Changing a minibinder against a conserved protein from Sulfolobus acidocaldarius

Target, the conserved protein or possibly one domain of it: MILVQMWFVYSRKITKAAIEYAGENPQKLEIKLKPKQSVKIQVTGKTTILTTGWLTLKYKGTKQRIYKIRLINHYGEIELVNESLISSTNVIILKSNSG

Starting binder: SAELERIFREIVAAIESGDPNLARVVRRLFKGLSRKQRLDIAFRVSDRFDKRDDEAIQRRVAKVTMIAMGLSESAFPGDDDQ

All structures and binding outcomes here were predicted computationally, not measured.

1. The first mutant combined A42E, D53N, F76R and D79N. Binder Ala42 and Asp53 grazed the target's Leu71 and Arg65, Phe76 packed on its Tyr10 and Lys68, and Asp79 paired with that lysine. Computed binding fell sharply, leaving no reliable pose. Removing an acid and adding a base beside Lys68 may have been repulsive.

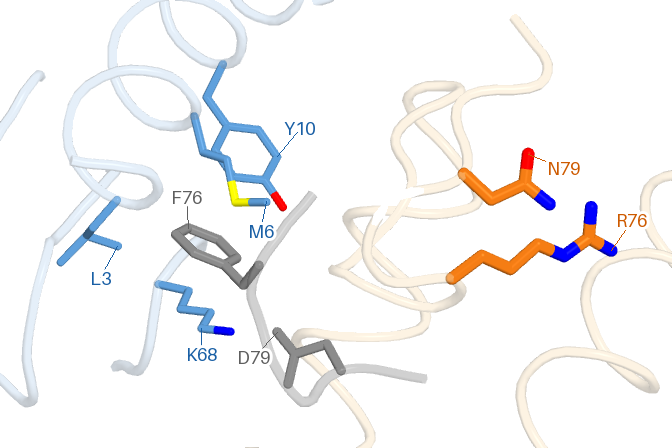
F76R and D79N overlaid on the earlier pose near target Tyr10 and Lys68, with old side chains gray, new ones orange and target residues blue. Only one of the repeated predictions is pictured each time, with dashes for its possible hydrogen bonds; only those that persist from model to model count as bonds in the text.

2. The starting design, still the template, next received S46D, L71V, F76M and P77R. Ser46 had touched the target's Arg70, while the other, loop residues covered its Met6, Tyr10, Lys13, Ile14 and Lys68. Computed binding dropped steeply, and the binder could not be placed reliably. No single change could be blamed.

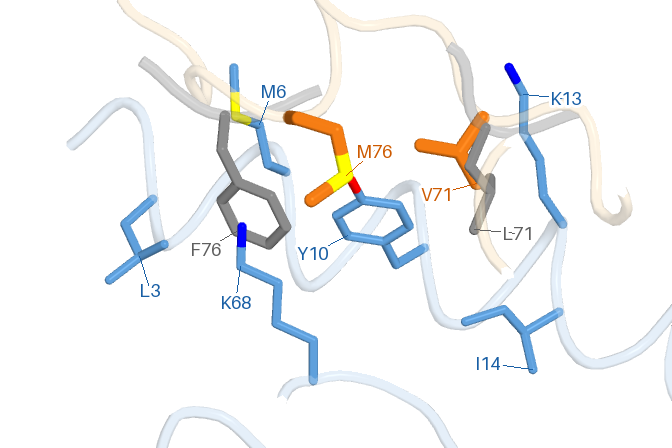
F76M and L71V overlaid on the earlier pose near target Tyr10, Ile14 and Lys68.

3. F43Y, S46W, E55D and F76L came together. Phe43 had rested on the target's Tyr21, Leu71, Ile72 and Asn73, Ser46 on Arg70, Glu55 on Trp54 and Arg65, and Phe76 on Tyr10 and Lys68. Computed binding went far down, without a dependable pose. Tryptophan may have been too bulky a replacement for serine.

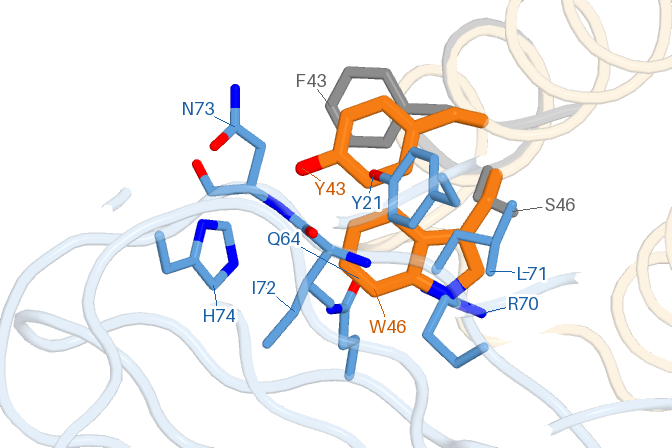
F43Y and S46W overlaid on the earlier pose near target Tyr21, Arg70 and Leu71.

4. S46D alone put an acid where serine had touched the target's Arg70. Computed binding went down sharply, and no convincing pose emerged. Despite the opposite charges, this spot may have needed a small, neutral side chain. This change could have sufficed to explain mutant 2.

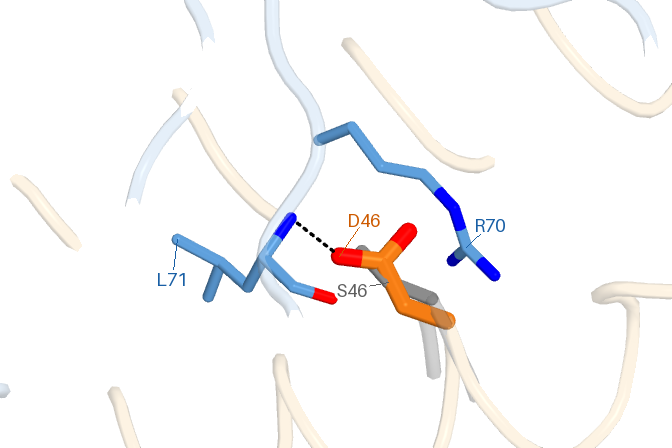
S46D beside target Arg70 and Leu71.

5. A75F enlarged a binder loop residue lying on the target's Tyr10. Computed binding went up, and this mutant became the template. Phenylalanine kept that contact, probably covering more of the tyrosine ring than a methyl group could, while binder Leu39 gained contact with target Glu20.

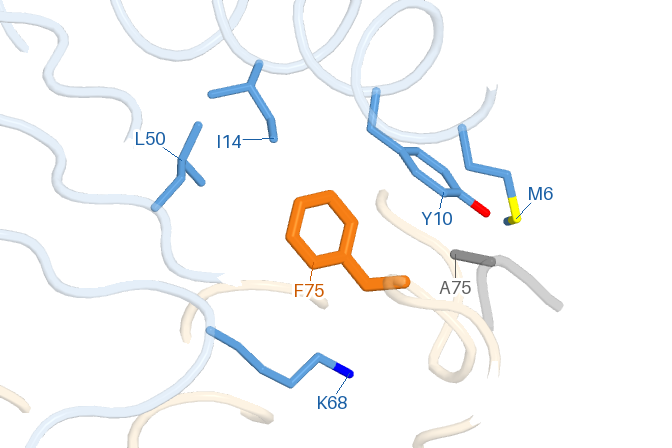
A75F near target Met6 and Tyr10.

6. L39V shortened a residue touching the target's Glu20 and Tyr21, and E55K reversed a charge that lay on its Trp54 and paired with Arg65. Computed binding rose, and both changes were kept. Val39 retained only Tyr21, while Lys55 lay along Trp54 and Arg65 despite the like charge. Binder Asp53 took over the salt bridge, perhaps compensating.

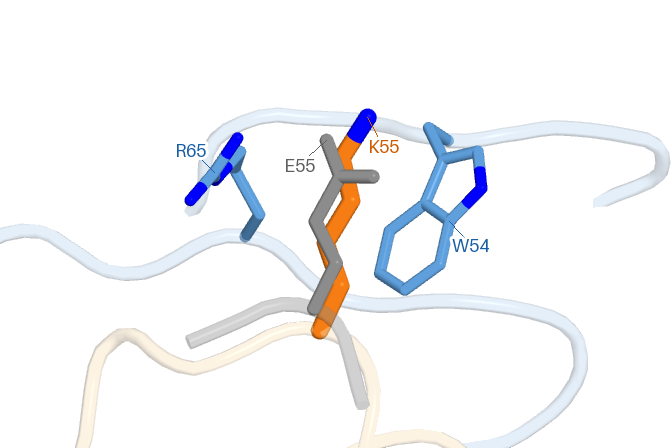
E55K beside target Trp54 and Arg65.

7. S46R and K55Q replaced the serine, now against target Leu71, and the lysine on target Trp54 and Arg65. Computed binding fell a long way, with no trustworthy pose. Arginine at 46 fitted the suspicion that larger residues were unwelcome there, though K55Q was not tested separately.

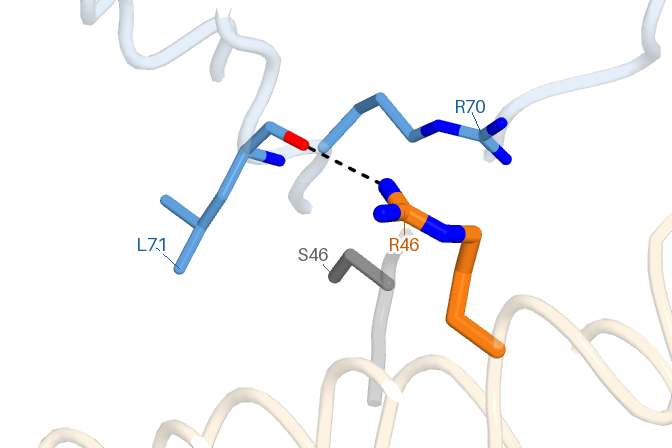
S46R near target Arg70 and Leu71.

8. D50V and M69S followed. Asp50 had hydrogen-bonded to the target's Tyr59 and Gln64 and formed salt bridges with Lys60 and Arg70; Met69 had packed among its Ile14, Ala17, Tyr21 and Leu71. Computed binding went down heavily. Val50 only brushed Gln64 and Arg70, and Ser69 made just a backbone hydrogen bond to target Thr15. A polar anchor and a hydrophobic one had apparently gone together.

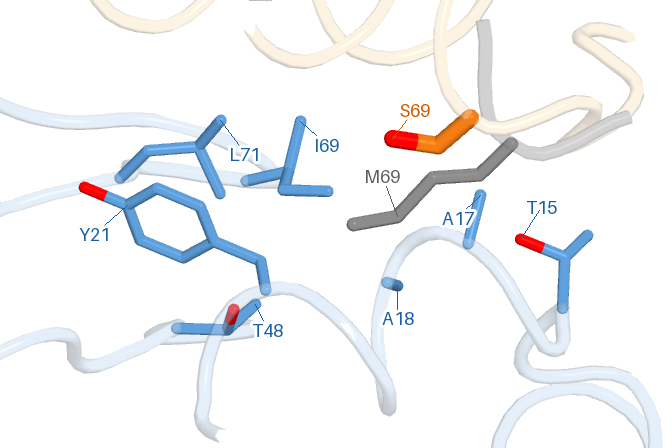
M69S near target Thr15, Ala17, Tyr21 and Leu71.

9. This mutant carried A42M, F43I, Q58L and T65N. Ala42 had grazed target Leu71, Phe43 had covered Tyr21, Lys46, Leu71 and Ile72, Gln58 had hydrogen-bonded to Arg70, and Thr65 had packed on Ile69 and Leu71. The result was a large fall in computed binding. Met42 and Ile43 touched Leu71, but Asn65 scarcely reached Ile69, and Leu58 lay on Trp54 and Arg65. Arg70 lost its bonds to binder positions 58 and 50, a plausible cause.

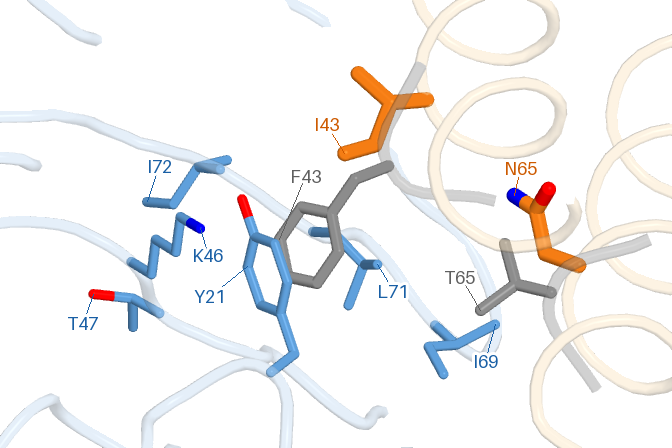
F43I and T65N near target Tyr21, Ile69 and Leu71.

10. K51G and F76V trimmed loop residues that touched the target's Thr62 and Lys68, respectively. Computed binding increased, giving a new template. Gly51 made a backbone hydrogen bond to target Gln64, while Val76 only skimmed Tyr10 and Lys68. Glycine's flexibility may have helped its loop settle, though neither change was isolated.

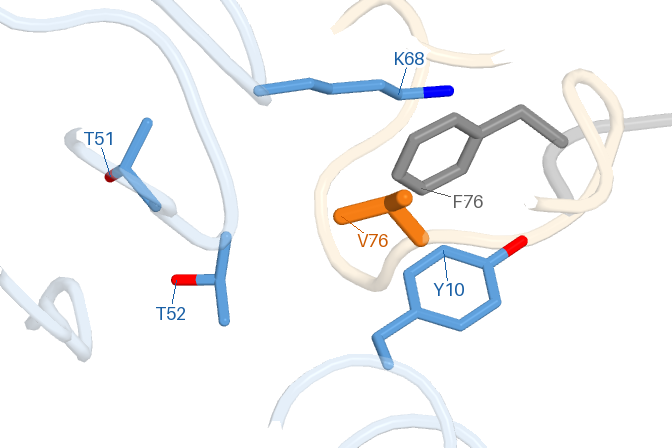
F76V near target Tyr10 and Lys68, with the old binder overlaid on the new pose.

11. V39L and K55E restored the starting residues, replacing valine on target Tyr21 and lysine on target Trp54 and Arg65. Computed binding held about level, and the template stayed. Leu39 added Ala17 and Glu20, and Glu55 regained its salt bridge to Arg65. The contacts did not explain why undoing mutant 6 now cost nothing apparent.

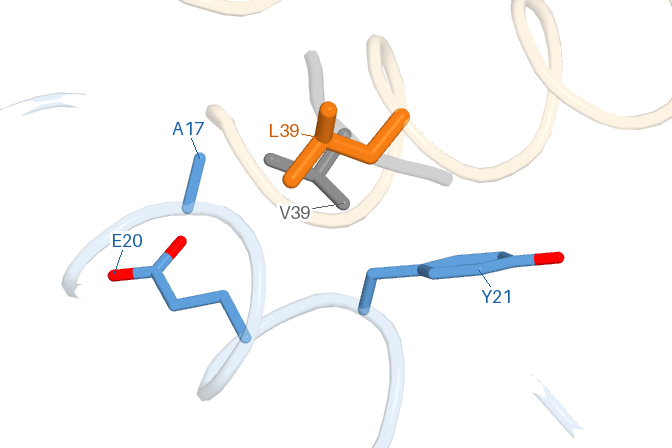
V39L beside target Ala17, Glu20 and Tyr21.

12. F43P and K55M removed the ring on the target's Tyr21, Lys46, Leu71 and Ile72, and the charge beside its Arg65. Computed binding was essentially unchanged, and neither was kept. The pose shifted, but Pro43 still touched Tyr21 and Leu71, and Met55 lay on Trp54 and Arg65. Neither ring nor charge seemed essential.

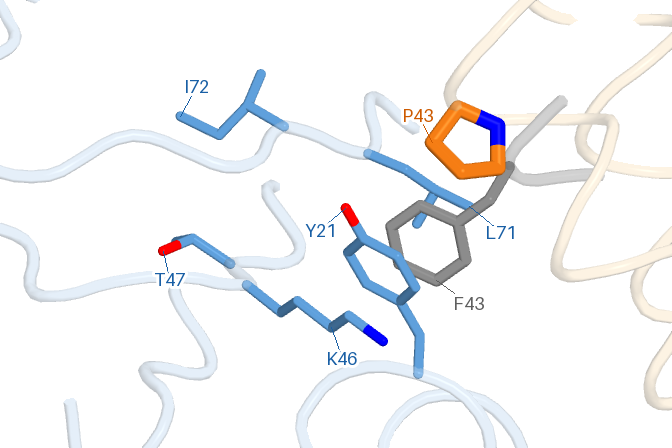
F43P near target Tyr21 and Leu71.

13. R35L, V39L, F43Q and S72P were combined. Arg35 had paired with the target's Glu20, Val39 had touched Tyr21, Phe43 had covered Tyr21 and its neighbours, and Ser72 had no steady partner. Computed binding went up, making this the template. Leu35 packed on target Lys16 and Glu20, Leu39 on Ala17, Glu20 and Tyr21, Gln43 on Tyr21 and Leu71, and Pro72 on Tyr10. Broader nonpolar coverage of the target helix probably helped, though the credit could not be divided.

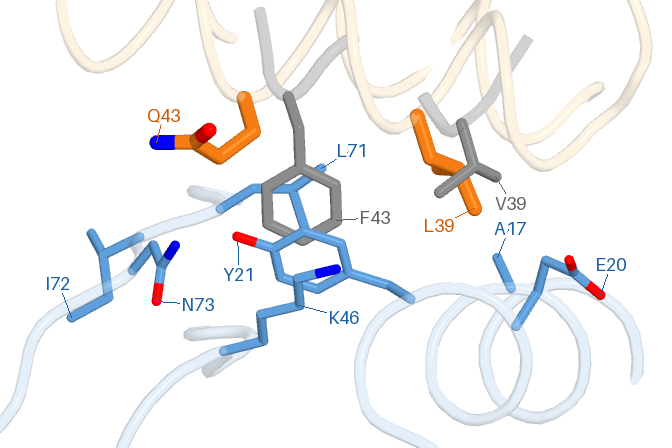
F43Q and V39L near target Ala17, Glu20, Tyr21 and Leu71.

14. Next came K36R, L39F, F49A and F75I. Lys36 had touched target Glu20, Leu39 had spanned Ala17, Glu20 and Tyr21, Phe49 had grazed Gln64 and Arg70, and Phe75 had covered Met6 and Tyr10. Computed binding declined. Ala49 remained peripheral, Arg36 and Phe39 lost Glu20, and Ile75 lost Met6, suggesting a looser fit along the target helix.

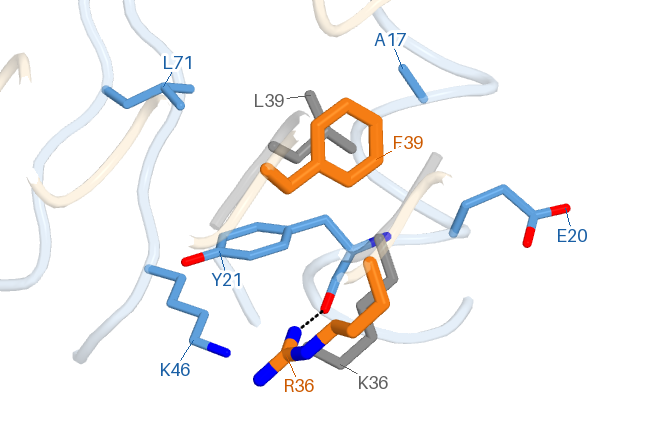
L39F and K36R near target Ala17, Glu20 and Tyr21.

15. D53N neutralized an aspartate that packed on the target's Gln64 and held Arg65 by a salt bridge and a hydrogen bond to its backbone. Computed binding hardly moved, so the template was retained. Asn53 made only glancing contact with Arg65, implying that those bonds were dispensable here.

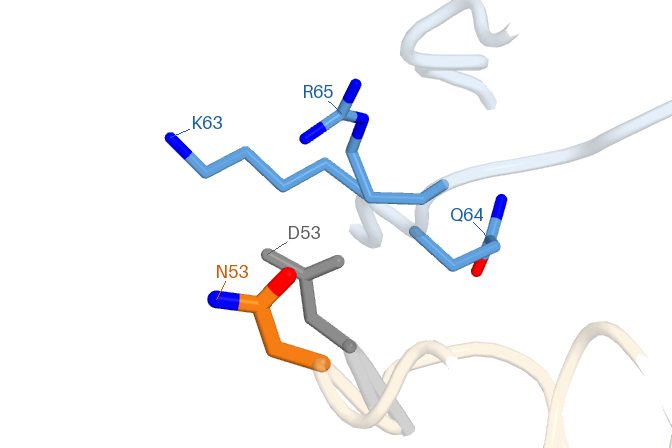
D53N beside target Gln64 and Arg65.

16. Q58M and M69L altered a glutamine that lay on the target's Trp54, Gln64 and Arg65 and hydrogen-bonded to Arg70, and a methionine on its Ala17 and Ile69. Computed binding dropped sharply. Leu69 kept its partners and added Ile14, but Met58 retained only Trp54 and Arg65. Binder Ser46 and Asp50 also lost hydrogen bonds to Arg70 and Tyr59, respectively, making the disrupted polar network the likelier culprit.

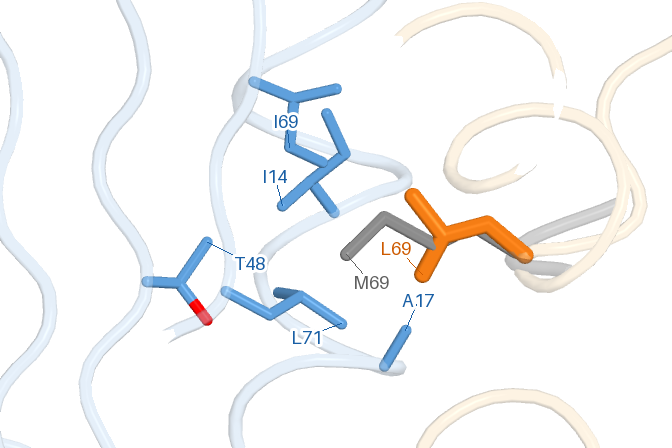
M69L near target Ile14, Ala17 and Ile69.

17. K36E reversed a charge against the target's Glu20, and Q43R added one over its Tyr21 and Leu71. Computed binding stayed much the same, as did the template. Glu36 still touched Glu20 despite the like charge, and Arg43 kept both partners, suggesting tolerant positions.

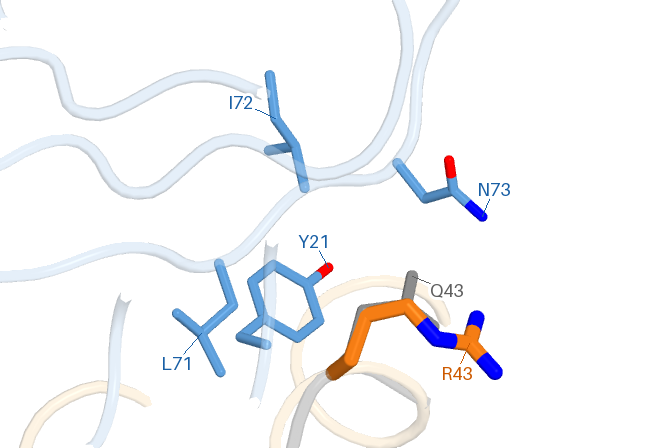
Q43R near target Tyr21 and Leu71.

18. K36R, Q43L, D50Y and M69Q were made together. Lys36 had touched target Glu20, Gln43 had met Tyr21 and Leu71, Asp50 had bonded to Tyr59, Lys60 and Arg70, and Met69 had rested on Ala17 and Ile69. Computed binding plunged, and no credible pose remained. As in mutant 8, losing both Asp50 and Met69 was the probable reason.

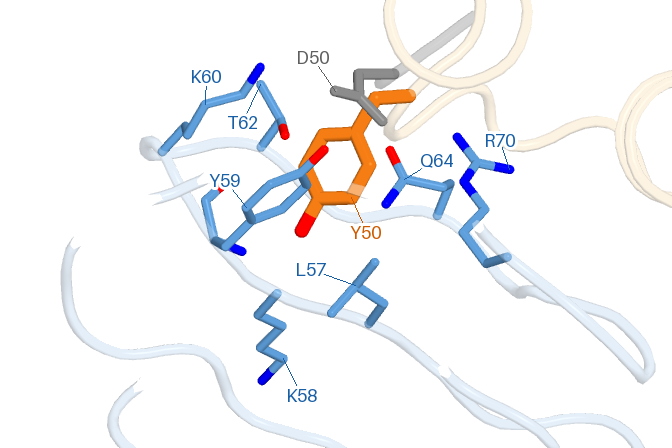
D50Y overlaid on the earlier pose near target Tyr59, Lys60 and Arg70.

Mutant 13 was the best overall, with a confidently predicted interface and computed binding far above the start. It carried R35L, F43Q, K51G, E55K, S72P, A75F and F76V, with Leu39 restored.

Final binder: SAELERIFREIVAAIESGDPNLARVVRRLFKGLSLKQRLDIAQRVSDRFDGRDDKAIQRRVAKVTMIAMGLPESFVPGDDDQ

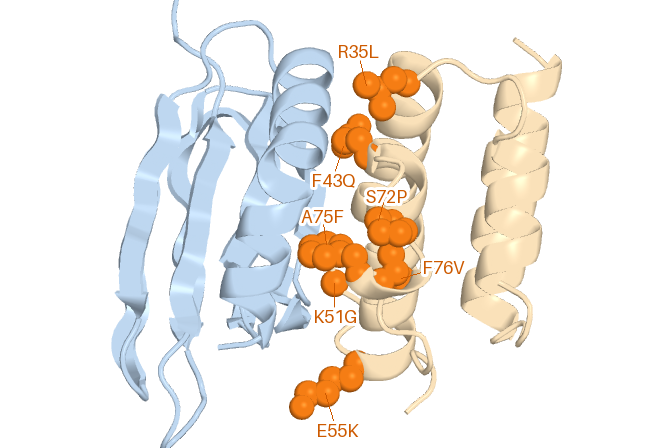
The final complex, with the target pale blue, the binder pale orange and side chains differing from the start as orange spheres.

The predictions favored a polar cluster around the target's Arg70, flanked by nonpolar packing. On the binder, that meant a small, neutral serine at 46, an aspartate at 50 reaching target Tyr59, Lys60 and Arg70, and a hydrogen-bonding glutamine at 58. For packing, they favored leucines at 35 and 39 along the target helix, Thr65 and Met69 against target Ile69, and Leu71, Pro72 and an aromatic residue at 75 around target Tyr10. Glycine suited 51, while 36, 43, 53 and 55 tolerated some variety.

The changes to avoid, by these predictions, were charge or bulk at 46, hydrophobic replacements at 50 or 58, and replacing Met69. Only S46D, A75F and D53N were tested alone, so the other preferences were inferred from combinations.